Researcher: Let's begin with the two sequences. The target is the LtfC/p132/Gp6 beta-sandwich domain-containing protein, possibly one domain of it: MTSPLIGGYDPDLRITLSVRQDFILLLRLKADDDGTAPNIHDIFPAGTTIDLRFYPDMAAVRAGTEIDGTAIQPTITDDGVFIRIESPIADKIPAKAEARLTVTYPSSYPNGDNLPWAKCRVARDD
The starting binder is an antibody Fv, a VH paired with a VL: VH: EVQLQESGAELVRPGTSVKMSCKAAGYYSKYYAIGWVKQRPGHGLEWIGDISPAIDYTNYNEKFKGKATLTADTSSSTAYMQLSSLTSEDSALYYCARASNSYDGGYGYWGQGTLVTVSA VL: DIVMTQSPASLSASVGETVTITCRASENIDNELTWYQQKQGKSPQLLVYNAKNLEEGVPSRFSGSGSGTQFSLKINSLQPEDFGSYYCQHDLGSPYTFGTGTKLEIK

Predicted starting complex, target first:
């Protein structure tokens, strides 16, 4: 089963970590066939949040048991979704951890509309 | 280079316990799970379980719960497996192994094996 | 648990022949399959990961194929060093079970 497409795009989420190094990734939305990139704020209206969570394995994903102290909230920018994992946090995430990227839209419900967007298995090169 | 060095062969009596070690070198060992694999003649390879040292997270094949106990000491870069209540069925070669760095693949690095012989 | 079944259990072949070994998973494992070679007296060595990708240093005469529940390892033009045992393993989730094994012997 694939994650639902948000804004018609499937982001290329790939995370490779190394000890004592920050990880930085800008997820850009792909341009249309005519070269026109969509406006990021039409896809992610004001009040939208994006969360990146890490789990030891798929069993932990199903149980909702995150690796402690590793949750990240990426920044929505005009250029795309900016992910920064600072090295103290990256140093808590083992190889083959399951990464999950979710979007929460504002709504009248207290917790907003939360949707899965992307996933990957974390690689390490250390 | 990544290396996994296992402890030496064990000759033990039924009903006792044995604890073997897997010392990692050449990488930051706490960030990579160590898997354990049993091999008996005629039975192929059996996955016992694994341990992720940095987060002290273990998985066991249900067949080996109560038999095997996996631990790790990150300060010494060493993973351990203890086998309890030994029987002749536990006589086997036991490998430790680690996934490859480069890909979401299986075990790219293996120890040389620890031979356990359970003899009356 | 996902049961991994290999076929054949044993196989005799001559140097220069092409052989194919199969691995069947009891449920869909997508492309999460690894092939290992184990020579007598040695630790297993990873040959193929994610069903089709050769590990660095593995000769191109080896190739993996398949997805879902049916997988194959093909060895073109067998060399003397290719004889030994072959195992598949899934990497979908715990327990990460191995296949039943295939012993490849010189004819």
């Amino acid at each position: 089963m694939t994650s639902p497409l948000i804004g018609g795009y499937d982001p290329d989420l790939r995370i490779t970590l190394s000890v004592r190094q920050d990880f930085i990734l800008l997820l850009r939305l792909k341009a249309d066939d005519d070269g026109t990139a969509p406006n990021i704020h039409d896809i992610f209206p004001a009040g939208t949040t994006i969360d990146l969570r890490f789990y030891p394995d798929m069993a932990a994903v199903r149980a909702g048991t995150e690796i402690d102290g590793t949750a990240i909230q990426p920044t929505i920018t005009d250029d795309g979704v900016f992910i920064r994992i600072e090295s103290p946090i990256a140093d808590k995430i083992p190889a083959k951890a399951e990464a999950r990227l979710t979007v929460t839209y504002p709504s009248s419900y207290p917790n907003g509309d939360n949707l899965p967007w992307a996933k990957c298995r974390v690689a390490r090169d250390d | 280079e990544v290396q996994l060095q296992e402890s030496g062969a064990e000759l033990v009596r039924p009903g006792t316990s044995v604890k073997m070690s897997c010392k990692a070198a050449g990488y930051y060992s706490k960030y990579y799970a160590i898997g354990w694999v049993k091999q008996r003649p005629g039975h192929g390879l059996e996955w016992i379980g694994d341990i992720s040292p940095a987060i002290d997270y273990t998985n066991y094949n249900e067949k080996f719960k109560g038999k095997a106990t996996l631990t790790a000491d990150t300060s010494s870069s060493t993973a351990y497996m203890q086998l309890s209540s030994l029987t002749s069925e536990d006589s086997a070669l036991y490998y430790c192994a680690r996934a490859s760095n480069s890909y979401d693949g299986g075990y790219g690095y293996w120890g040389q094996g620890t031979l356990v012989t359970v003899s009356a | 648990d996902i049961v991994m079944t290999q076929s054949p259990a044993s196989l005799s072949a001559s140097v220069g022949e092409t052989v194919t070994i199969t691995c069947r998973a009891s449920e869909n494992i997508d492309n999460e399959l690894t092939w290992y070679q184990q020579k007598q007296g040695k630790s297993p060595q990873l040959l193929v990961y994610n069903a089709k990708n050769l590990e660095e240093g593995v000769p191109s005469r080896f190739s993996g194929s398949g997805s879902g529940t049916q997988f194959s390892l093909k060895i073109n033009s067998l060399q003397p060093e290719d004889f030994g045992s072959y195992y598949c393993q899934h990497d979908l989730g715990s327990p990460y079970t191995f296949g039943t094994g295939t012993k490849l012997e010189i004819k």
Where does the binder sit?

Modeller: On a patch where strand residues Lys96 and Arg121 to Arg124 meet loops around Pro56, Pro94 and Asp126, with helix residues such as Asp91 alongside. The patch mixes positive charge (Lys96, Arg121, Arg124), negative charge (Asp57, Asp91, Asp126) and a greasy area (Pro56, Ile67, Pro94). VH supplies most of the contacts. Tyr28, Tyr31 and Tyr32 in CDR-H1 reach Val19, Asp91, Arg124 and Asp126; Ile55, Tyr57 and Asn59 in CDR-H2 cover the greasy area and Asp57. VL adds salt bridges from Glu32 and Asp91 to Arg121, the latter also reaching Lys96. Structures and outcomes alike are computed by a model that judges the interface; nothing here is measured. Numbering simply runs along each chain.

Researcher: Take CDR-H1 first. What does phenylalanine do in place of both Tyr31 and Tyr32 in VH?

Modeller: This mutant is strongly disfavored by the calculation, and the incumbent stays. Tyr31 packs against Val19, Asp91 and Arg124, and its side chain hydrogen-bonds to the backbone of the target's Asp91. Tyr32 packs on Ala95, Arg124 and Asp126 and hydrogen-bonds to Asp126. With both changes, the model finds no binding pose it trusts. Phenylalanine keeps the ring but lacks the hydroxyl, so lost hydrogen bonding is a likely reason, though the pair doesn't show which tyrosine matters more.

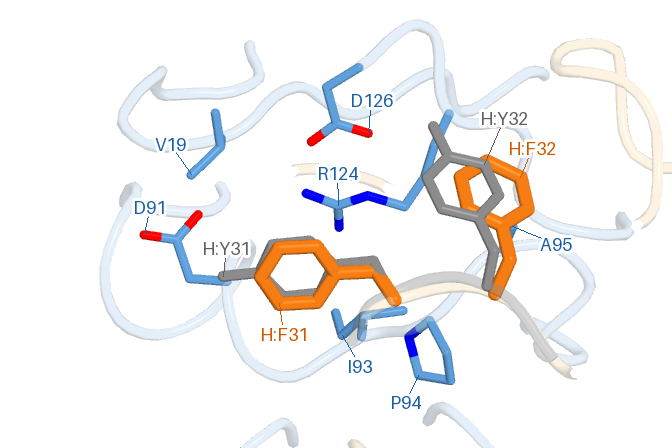
Phenylalanine in place of VH Tyr31 and Tyr32, laid onto the earlier design's pose, with old side chains gray, new ones orange and target residues Val19, Asp91, Ala95, Arg124 and Asp126 among those in blue. Dashes in these pictures mark polar contacts in a single prediction; the text goes by what most predictions agree on, which may be fewer bonds.

Researcher: And leucine in place of Tyr28, also in CDR-H1?

Modeller: It scores far below the incumbent, which is kept. Tyr28 packs on Val19 and Asp126, its side chain hydrogen-bonds to Arg20, and its backbone pairs with that of Asp126. The mutant has no reliable predicted pose, so its new contacts can't be read. Leucine is greasy but has neither ring nor hydroxyl, which probably makes it a poor stand-in beside the polar Arg20 and Asp126.

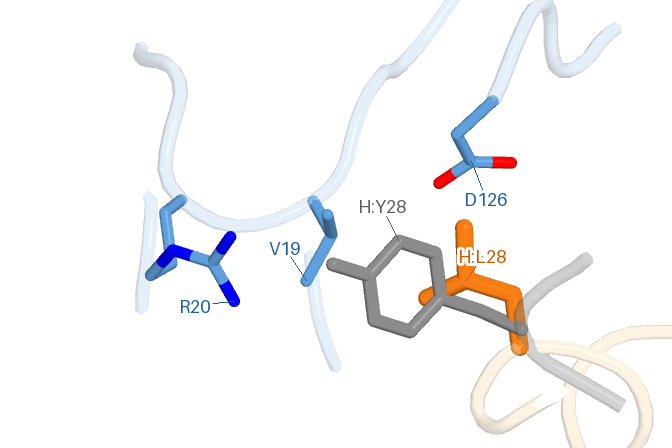
Leucine in place of VH Tyr28, with target residues Val19, Arg20 and Asp126.

Researcher: Next, two VH changes together: lysine in place of Tyr27 in CDR-H1, and tyrosine in place of Asn59 in CDR-H2.

Modeller: The modelled interface deteriorates badly, and neither change is carried forward. Tyr27 only grazes Asp126 beforehand, while Asn59 hydrogen-bonds to Asp57. The model settles on no dependable pose for the mutant. Lysine's positive charge ought to suit Asp126, so simple charge matching doesn't explain the loss. The much larger side chain at 59 may be a problem, but the two changes are never separated.

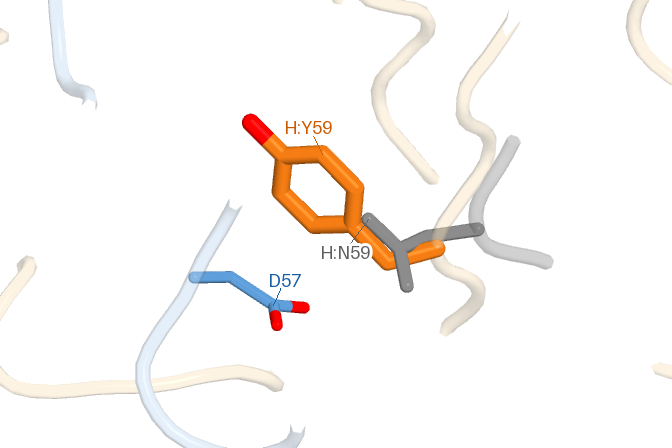
Tyrosine in place of VH Asn59, with target residue Asp57.

Researcher: What about methionine in place of Ile55, at the tip of CDR-H2?

Modeller: It is predicted to be severely damaging, so the incumbent stands. Ile55 fills the greasy area formed by Pro56, Ile67 and Pro94. Methionine is also hydrophobic, yet the model can't place this mutant with confidence. Since greasiness is largely kept, the likelier issue is shape: isoleucine is compact and branched, methionine long and flexible.

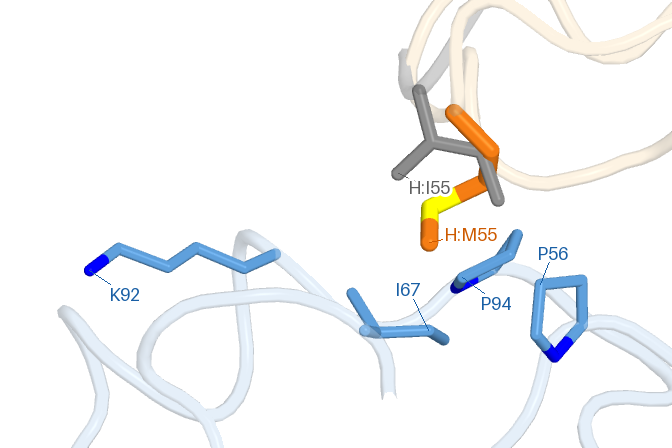
Methionine in place of VH Ile55, laid onto the earlier design's pose, with target residues Pro56, Ile67, Lys92 and Pro94.

Researcher: Now CDR-H3, with glutamate in place of both Ala99 and Ser102.

Modeller: The pair is favored by the calculation, and this mutant becomes the incumbent. Ala99 makes only slight contact with Lys96; Glu99 forms a salt bridge with it. Position 102 has no steady target contact before or after. There is a price nearby: the Gly105 backbone hydrogen bond to Lys96 disappears, as does the salt bridge from VL Asp91 to Lys96. Opposite charges meeting at 99 plausibly account for the gain, but the changes come together, so Glu102 can't be ruled out as a contributor.

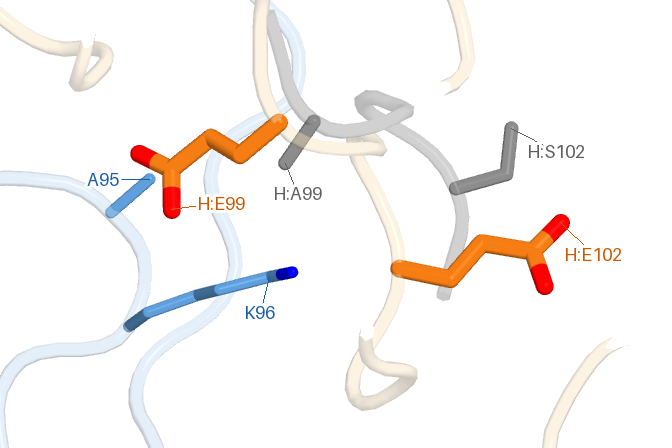
Glutamate in place of VH Ala99 and Ser102, with target residues Ala95 and Lys96.

Researcher: With those glutamates in place, consider glutamate for Tyr57 in CDR-H2 together with asparagine for Gly105 in CDR-H3.

Modeller: This mutant scores below the incumbent, which remains. Tyr57 packs on Pro56 and Asp57 and hydrogen-bonds to Asp57; Glu57 keeps no steady contact. Asn105 does gain packing and a hydrogen bond with Arg121, where glycine only brushes Lys96. The whole pose shifts, though, and Tyr28 loses its contacts with Val19, Arg20 and Asp126. Placing a negative charge near Asp57 is a likely source of trouble, but the outcome belongs to both changes.

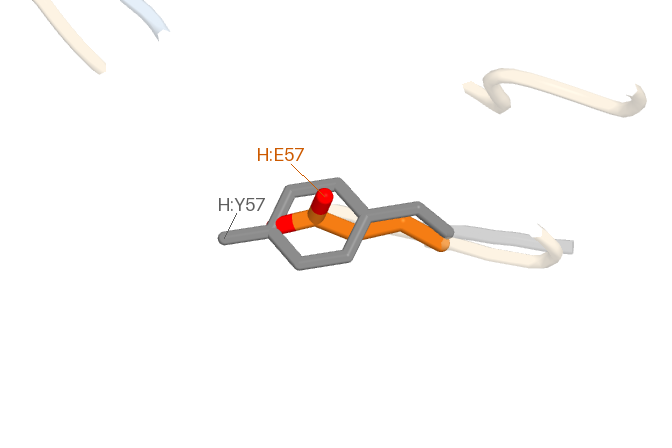
Glutamate in place of VH Tyr57, with the old binder laid onto the new pose and no target residue close enough to be drawn.

Researcher: Back to Tyr31 in CDR-H1. How does tryptophan fare there?

Modeller: Very poorly: the calculation strongly disfavors it, and Tyr31 stays. The tyrosine sits among Val19, Asp91 and Arg124, with its side chain bonded to the backbone of Asp91 and its own backbone paired with Ala95. The tryptophan mutant has no trustworthy pose. Tryptophan is aromatic too, but bulkier and without the hydroxyl, and either difference could matter in this spot.

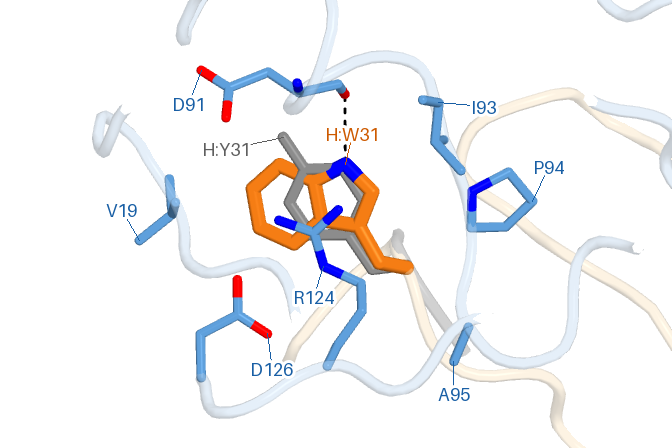
Tryptophan in place of VH Tyr31, with target residues Val19, Asp91, Ala95, Arg124 and Asp126 among those drawn.

Researcher: And glutamine in place of Asn101 in CDR-H3, one carbon longer with the same amide?

Modeller: It is tolerated, scoring about level with the incumbent, which is retained. Asn101 lightly touches Arg124; Gln101 lightly touches Arg124 and Asp125. The extra reach creates no firm contact, which fits the flat result.

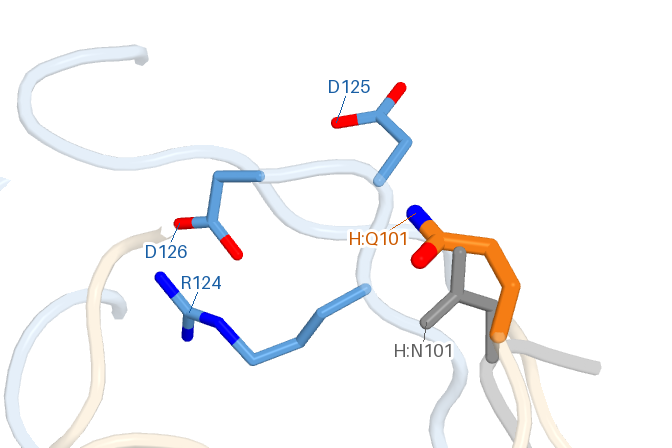
Glutamine in place of VH Asn101, with target residues Arg124, Asp125 and Asp126.

Researcher: Proline in place of Tyr103, also in CDR-H3?

Modeller: The modelled interface improves, and the proline is carried forward. Tyr103 has no steady contact with the target, whereas Pro103 packs on Arg121 and Ala123. Around it, Gly105 regains its backbone hydrogen bond to Lys96, and the backbone of VL Asp91 gains one to Arg121. The Glu99 salt bridge to Lys96 is lost in this model, so the gain is not simply additive. A small, rigid side chain probably suits this close contact better than a large ring.

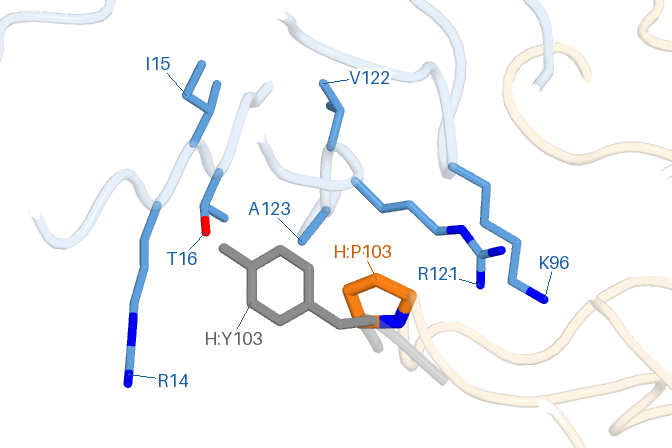
Proline in place of VH Tyr103, with target residues Lys96, Arg121 and Ala123 among those drawn.

Researcher: On this new background, what does phenylalanine do in place of Tyr31 alone?

Modeller: It is predicted to be damaging, though less drastically than the earlier double change, and the incumbent holds. Phe31 still packs on Asp91 and Arg124, touches Val19 and Asp126 as well, and keeps the backbone pairing with Ala95. What goes is the side-chain hydrogen bond to the backbone of Asp91. The packing survives and the score still falls, so the hydroxyl appears to earn its place.

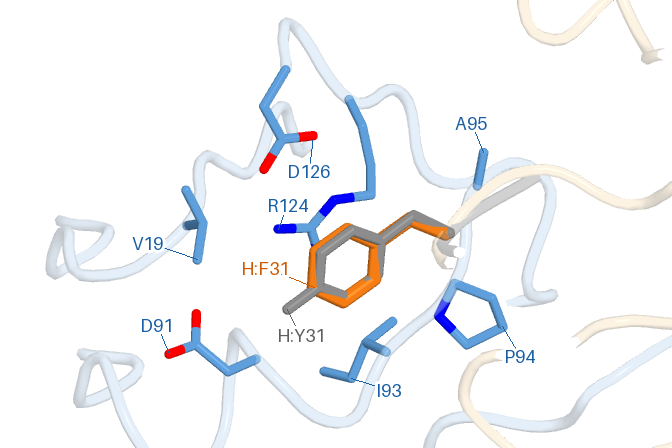
Phenylalanine in place of VH Tyr31, with target residues Val19, Asp91, Ala95, Arg124 and Asp126 among those drawn.

Researcher: Does phenylalanine work in place of Ile55 in CDR-H2?

Modeller: No, it scores far below the incumbent, and isoleucine is kept. Ile55 still covers Pro56, Ile67 and Pro94, while the phenylalanine mutant yields no pose the model stands behind. The ring is hydrophobic but larger and flat, so a poor fit is the probable reason.

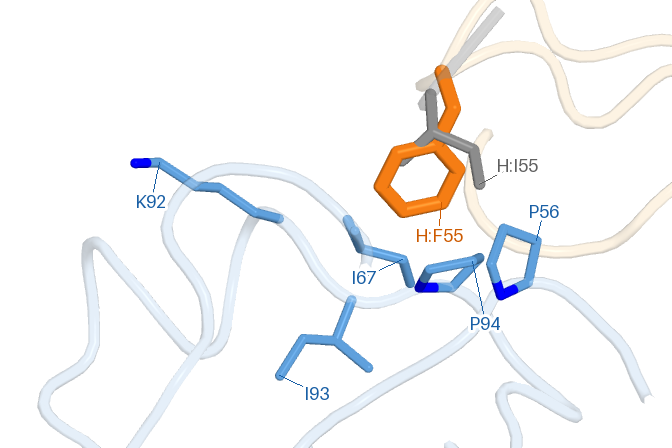
Phenylalanine in place of VH Ile55, laid onto the earlier design's pose, with target residues Pro56, Ile67, Lys92, Ile93 and Pro94.

Researcher: Turning to VL, what about aspartate in place of Gly93 in CDR-L3?

Modeller: It scores above the incumbent and takes its place. Gly93 has no steady contact; Asp93 packs on Met58 and forms a salt bridge with Arg62, bringing in a helix the binder hardly uses before. In CDR-H1, Tyr27 gains packing on Asp126 and a hydrogen bond to its backbone, and Tyr31 gains packing on Pro94, while Tyr28 lets go of Val19 and Asp126. The new pairing of opposite charges is the likeliest reason for the gain.

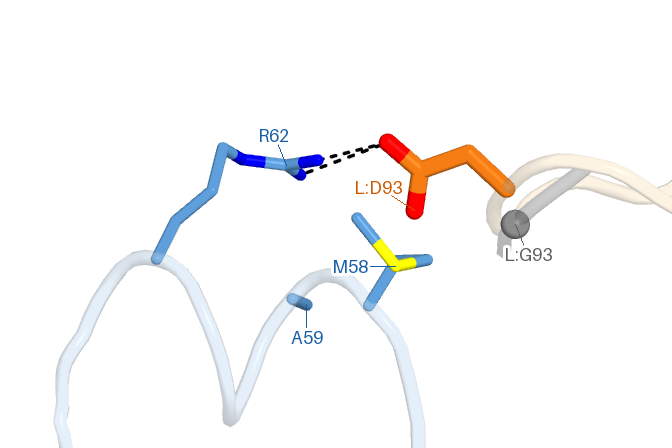
Aspartate in place of VL Gly93, with target residues Met58, Ala59 and Arg62.

Researcher: Its neighbor, then: isoleucine in place of VL Leu92?

Modeller: There is essentially no difference, and the incumbent keeps leucine. Either side chain makes only light contact with Met58 and Arg121. Two greasy side chains of equal size at the fringe of the interface would be expected to score alike.

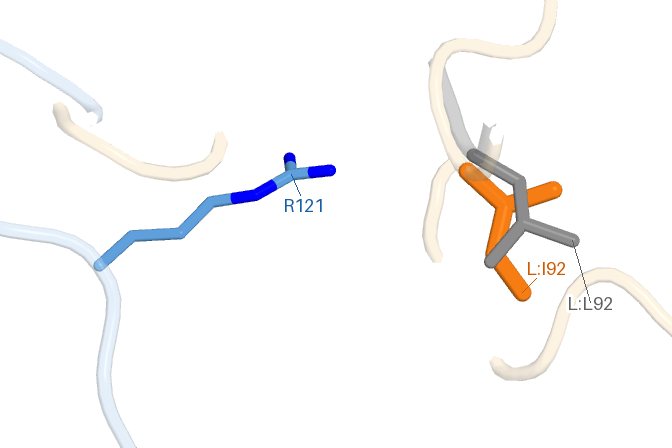
Isoleucine in place of VL Leu92, with target residue Arg121.

Researcher: What if tyrosine replaces both Ser29 in CDR-H1 and Glu99 in CDR-H3 of VH?

Modeller: The pair is tolerated, level with the incumbent, and isn't adopted. Ser29 gives up its side-chain hydrogen bond to the backbone of Asp126. Tyr99 still packs on Lys96 but can't form the salt bridge Glu99 makes there. Meanwhile Tyr28 recovers its contacts with Val19 and Asp126, as Tyr27 loses its own with Asp126. These gains and losses may offset one another; the effect of each change alone is unknown.

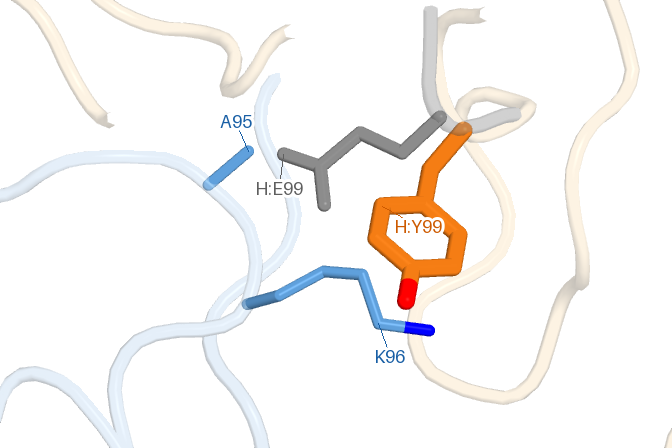
Tyrosine in place of VH Glu99, with target residues Ala95 and Lys96.

Researcher: And tryptophan in place of both Ile55 and Pro103 in VH?

Modeller: The calculation strongly disfavors this mutant, and the incumbent stays. Trp55 packs on Lys92 and Pro94 and hydrogen-bonds to the backbone of Lys92, but it leaves Pro56 and Ile67. Trp103 keeps Ala123 and swaps Arg121 for Arg14. Both side chains find contacts, then, just not the original ones. Excess bulk is a plausible common cause, with the blame impossible to divide.

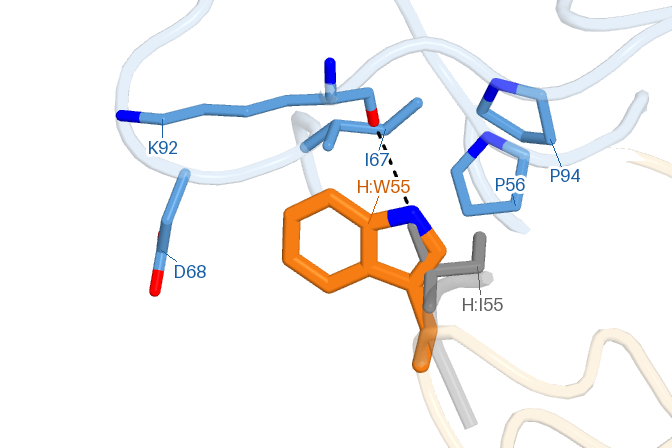
Tryptophan in place of VH Ile55, with target residues Pro56, Ile67, Asp68, Lys92 and Pro94.

Researcher: Asparagine in place of Asp104 in CDR-H3 removes a negative charge near Arg121. Does that matter?

Modeller: Hardly: it scores about the same, and the aspartate is retained. In the incumbent, Asp104 has no steady target contact, and Asn104 only skims Arg121. CDR-H1 again trades Tyr27 contacts with Asp126 for Tyr28 contacts with Val19 and Asp126. With no salt bridge at 104 to lose, a neutral result is unsurprising.

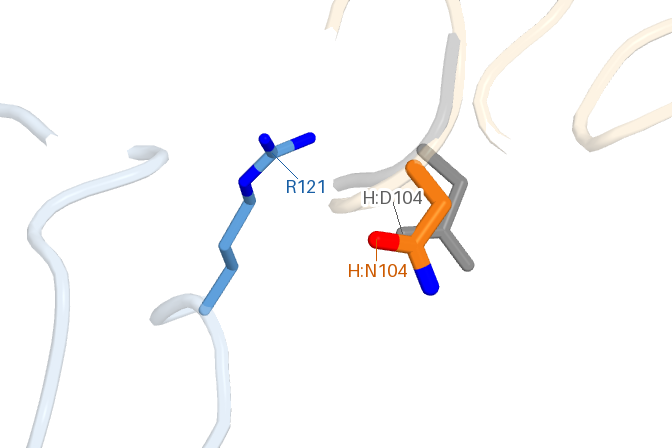
Asparagine in place of VH Asp104, with target residue Arg121.

Researcher: Consider leucine in place of Ile55 along with tryptophan in place of Glu99, both in VH.

Modeller: This one is predicted to be highly damaging, and the incumbent is unchanged. Ile55 covers Pro56, Ile67 and Pro94, and Glu99 salt-bridges Lys96; the mutant has no pose the model trusts. Tryptophan removes the negative charge facing Lys96, and leucine carries its branch in a different place from isoleucine. Either could contribute, and the contacts can't say which dominates.

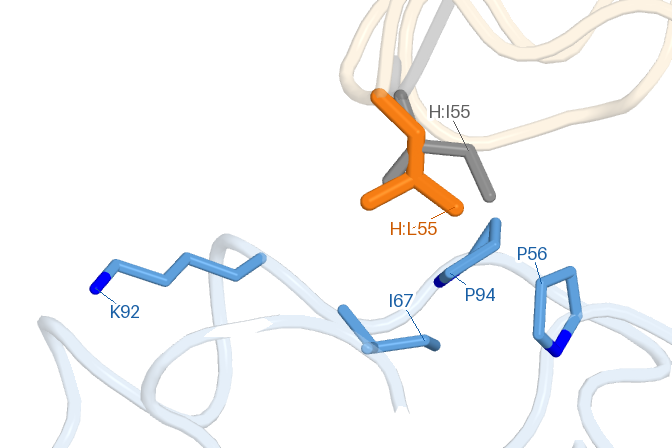
Leucine in place of VH Ile55, with target residues Pro56, Ile67, Lys92 and Pro94.

Researcher: Which design is best overall, then?

Modeller: The one carrying Glu99, Glu102 and Pro103 in VH and Asp93 in VL. It is predicted to be far better than the start, with a confident modelled interface: VH: EVQLQESGAELVRPGTSVKMSCKAAGYYSKYYAIGWVKQRPGHGLEWIGDISPAIDYTNYNEKFKGKATLTADTSSSTAYMQLSSLTSEDSALYYCARESNEPDGGYGYWGQGTLVTVSA VL: DIVMTQSPASLSASVGETVTITCRASENIDNELTWYQQKQGKSPQLLVYNAKNLEEGVPSRFSGSGSGTQFSLKINSLQPEDFGSYYCQHDLDSPYTFGTGTKLEIK

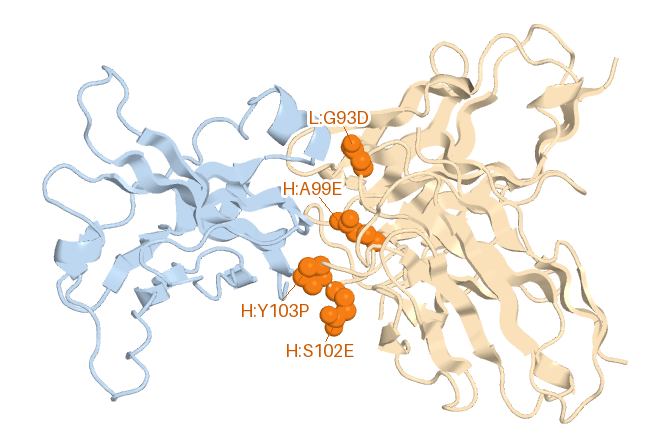
The whole final complex, target pale blue and binder pale orange, with the side chains that differ from the start as orange spheres.

Researcher: What does this target want from a binder?

Modeller: The predictions favor a few well-fitted anchors plus negative charge placed against the target's basic residues. At VH 31, keep tyrosine: phenylalanine alone loses ground and tryptophan loses far more. Tyr32 probably matters too, but it is tested only alongside 31. At VH 55, keep isoleucine over Pro56, Ile67 and Pro94; methionine and phenylalanine each fail alone, and leucine and tryptophan fail in company.

Researcher: And the charges?

Modeller: Acidic side chains suit Lys96, Arg121 and Arg62. VL Asp93 is the clearest case, since it is tested alone. VH Glu99 arrives with Glu102, and tyrosine at 99 is tolerated alongside another change, so its charge looks helpful rather than essential. VL Glu32 and Asp91 hold salt bridges in the final model, though neither is ever varied. Near Asp57, polar, uncharged-looking partners such as Tyr57 and Asn59 seem the safer choice, with the caveat that both are changed only in pairs.

Researcher: What else should a designer watch?

Modeller: At VH 103, compact proline beats tyrosine, and tryptophan there fails together with a change at 55. Leucine for Tyr28 is strongly disfavored in the starting design, yet Tyr28 has few contacts left in the final one, so its importance there is open. VH 101 and 104 and VL 92 accept close relatives with little effect. What the predictions advise against is extra bulk at 31 or 55, and trusting hydrophobicity alone to replace a side chain that fits.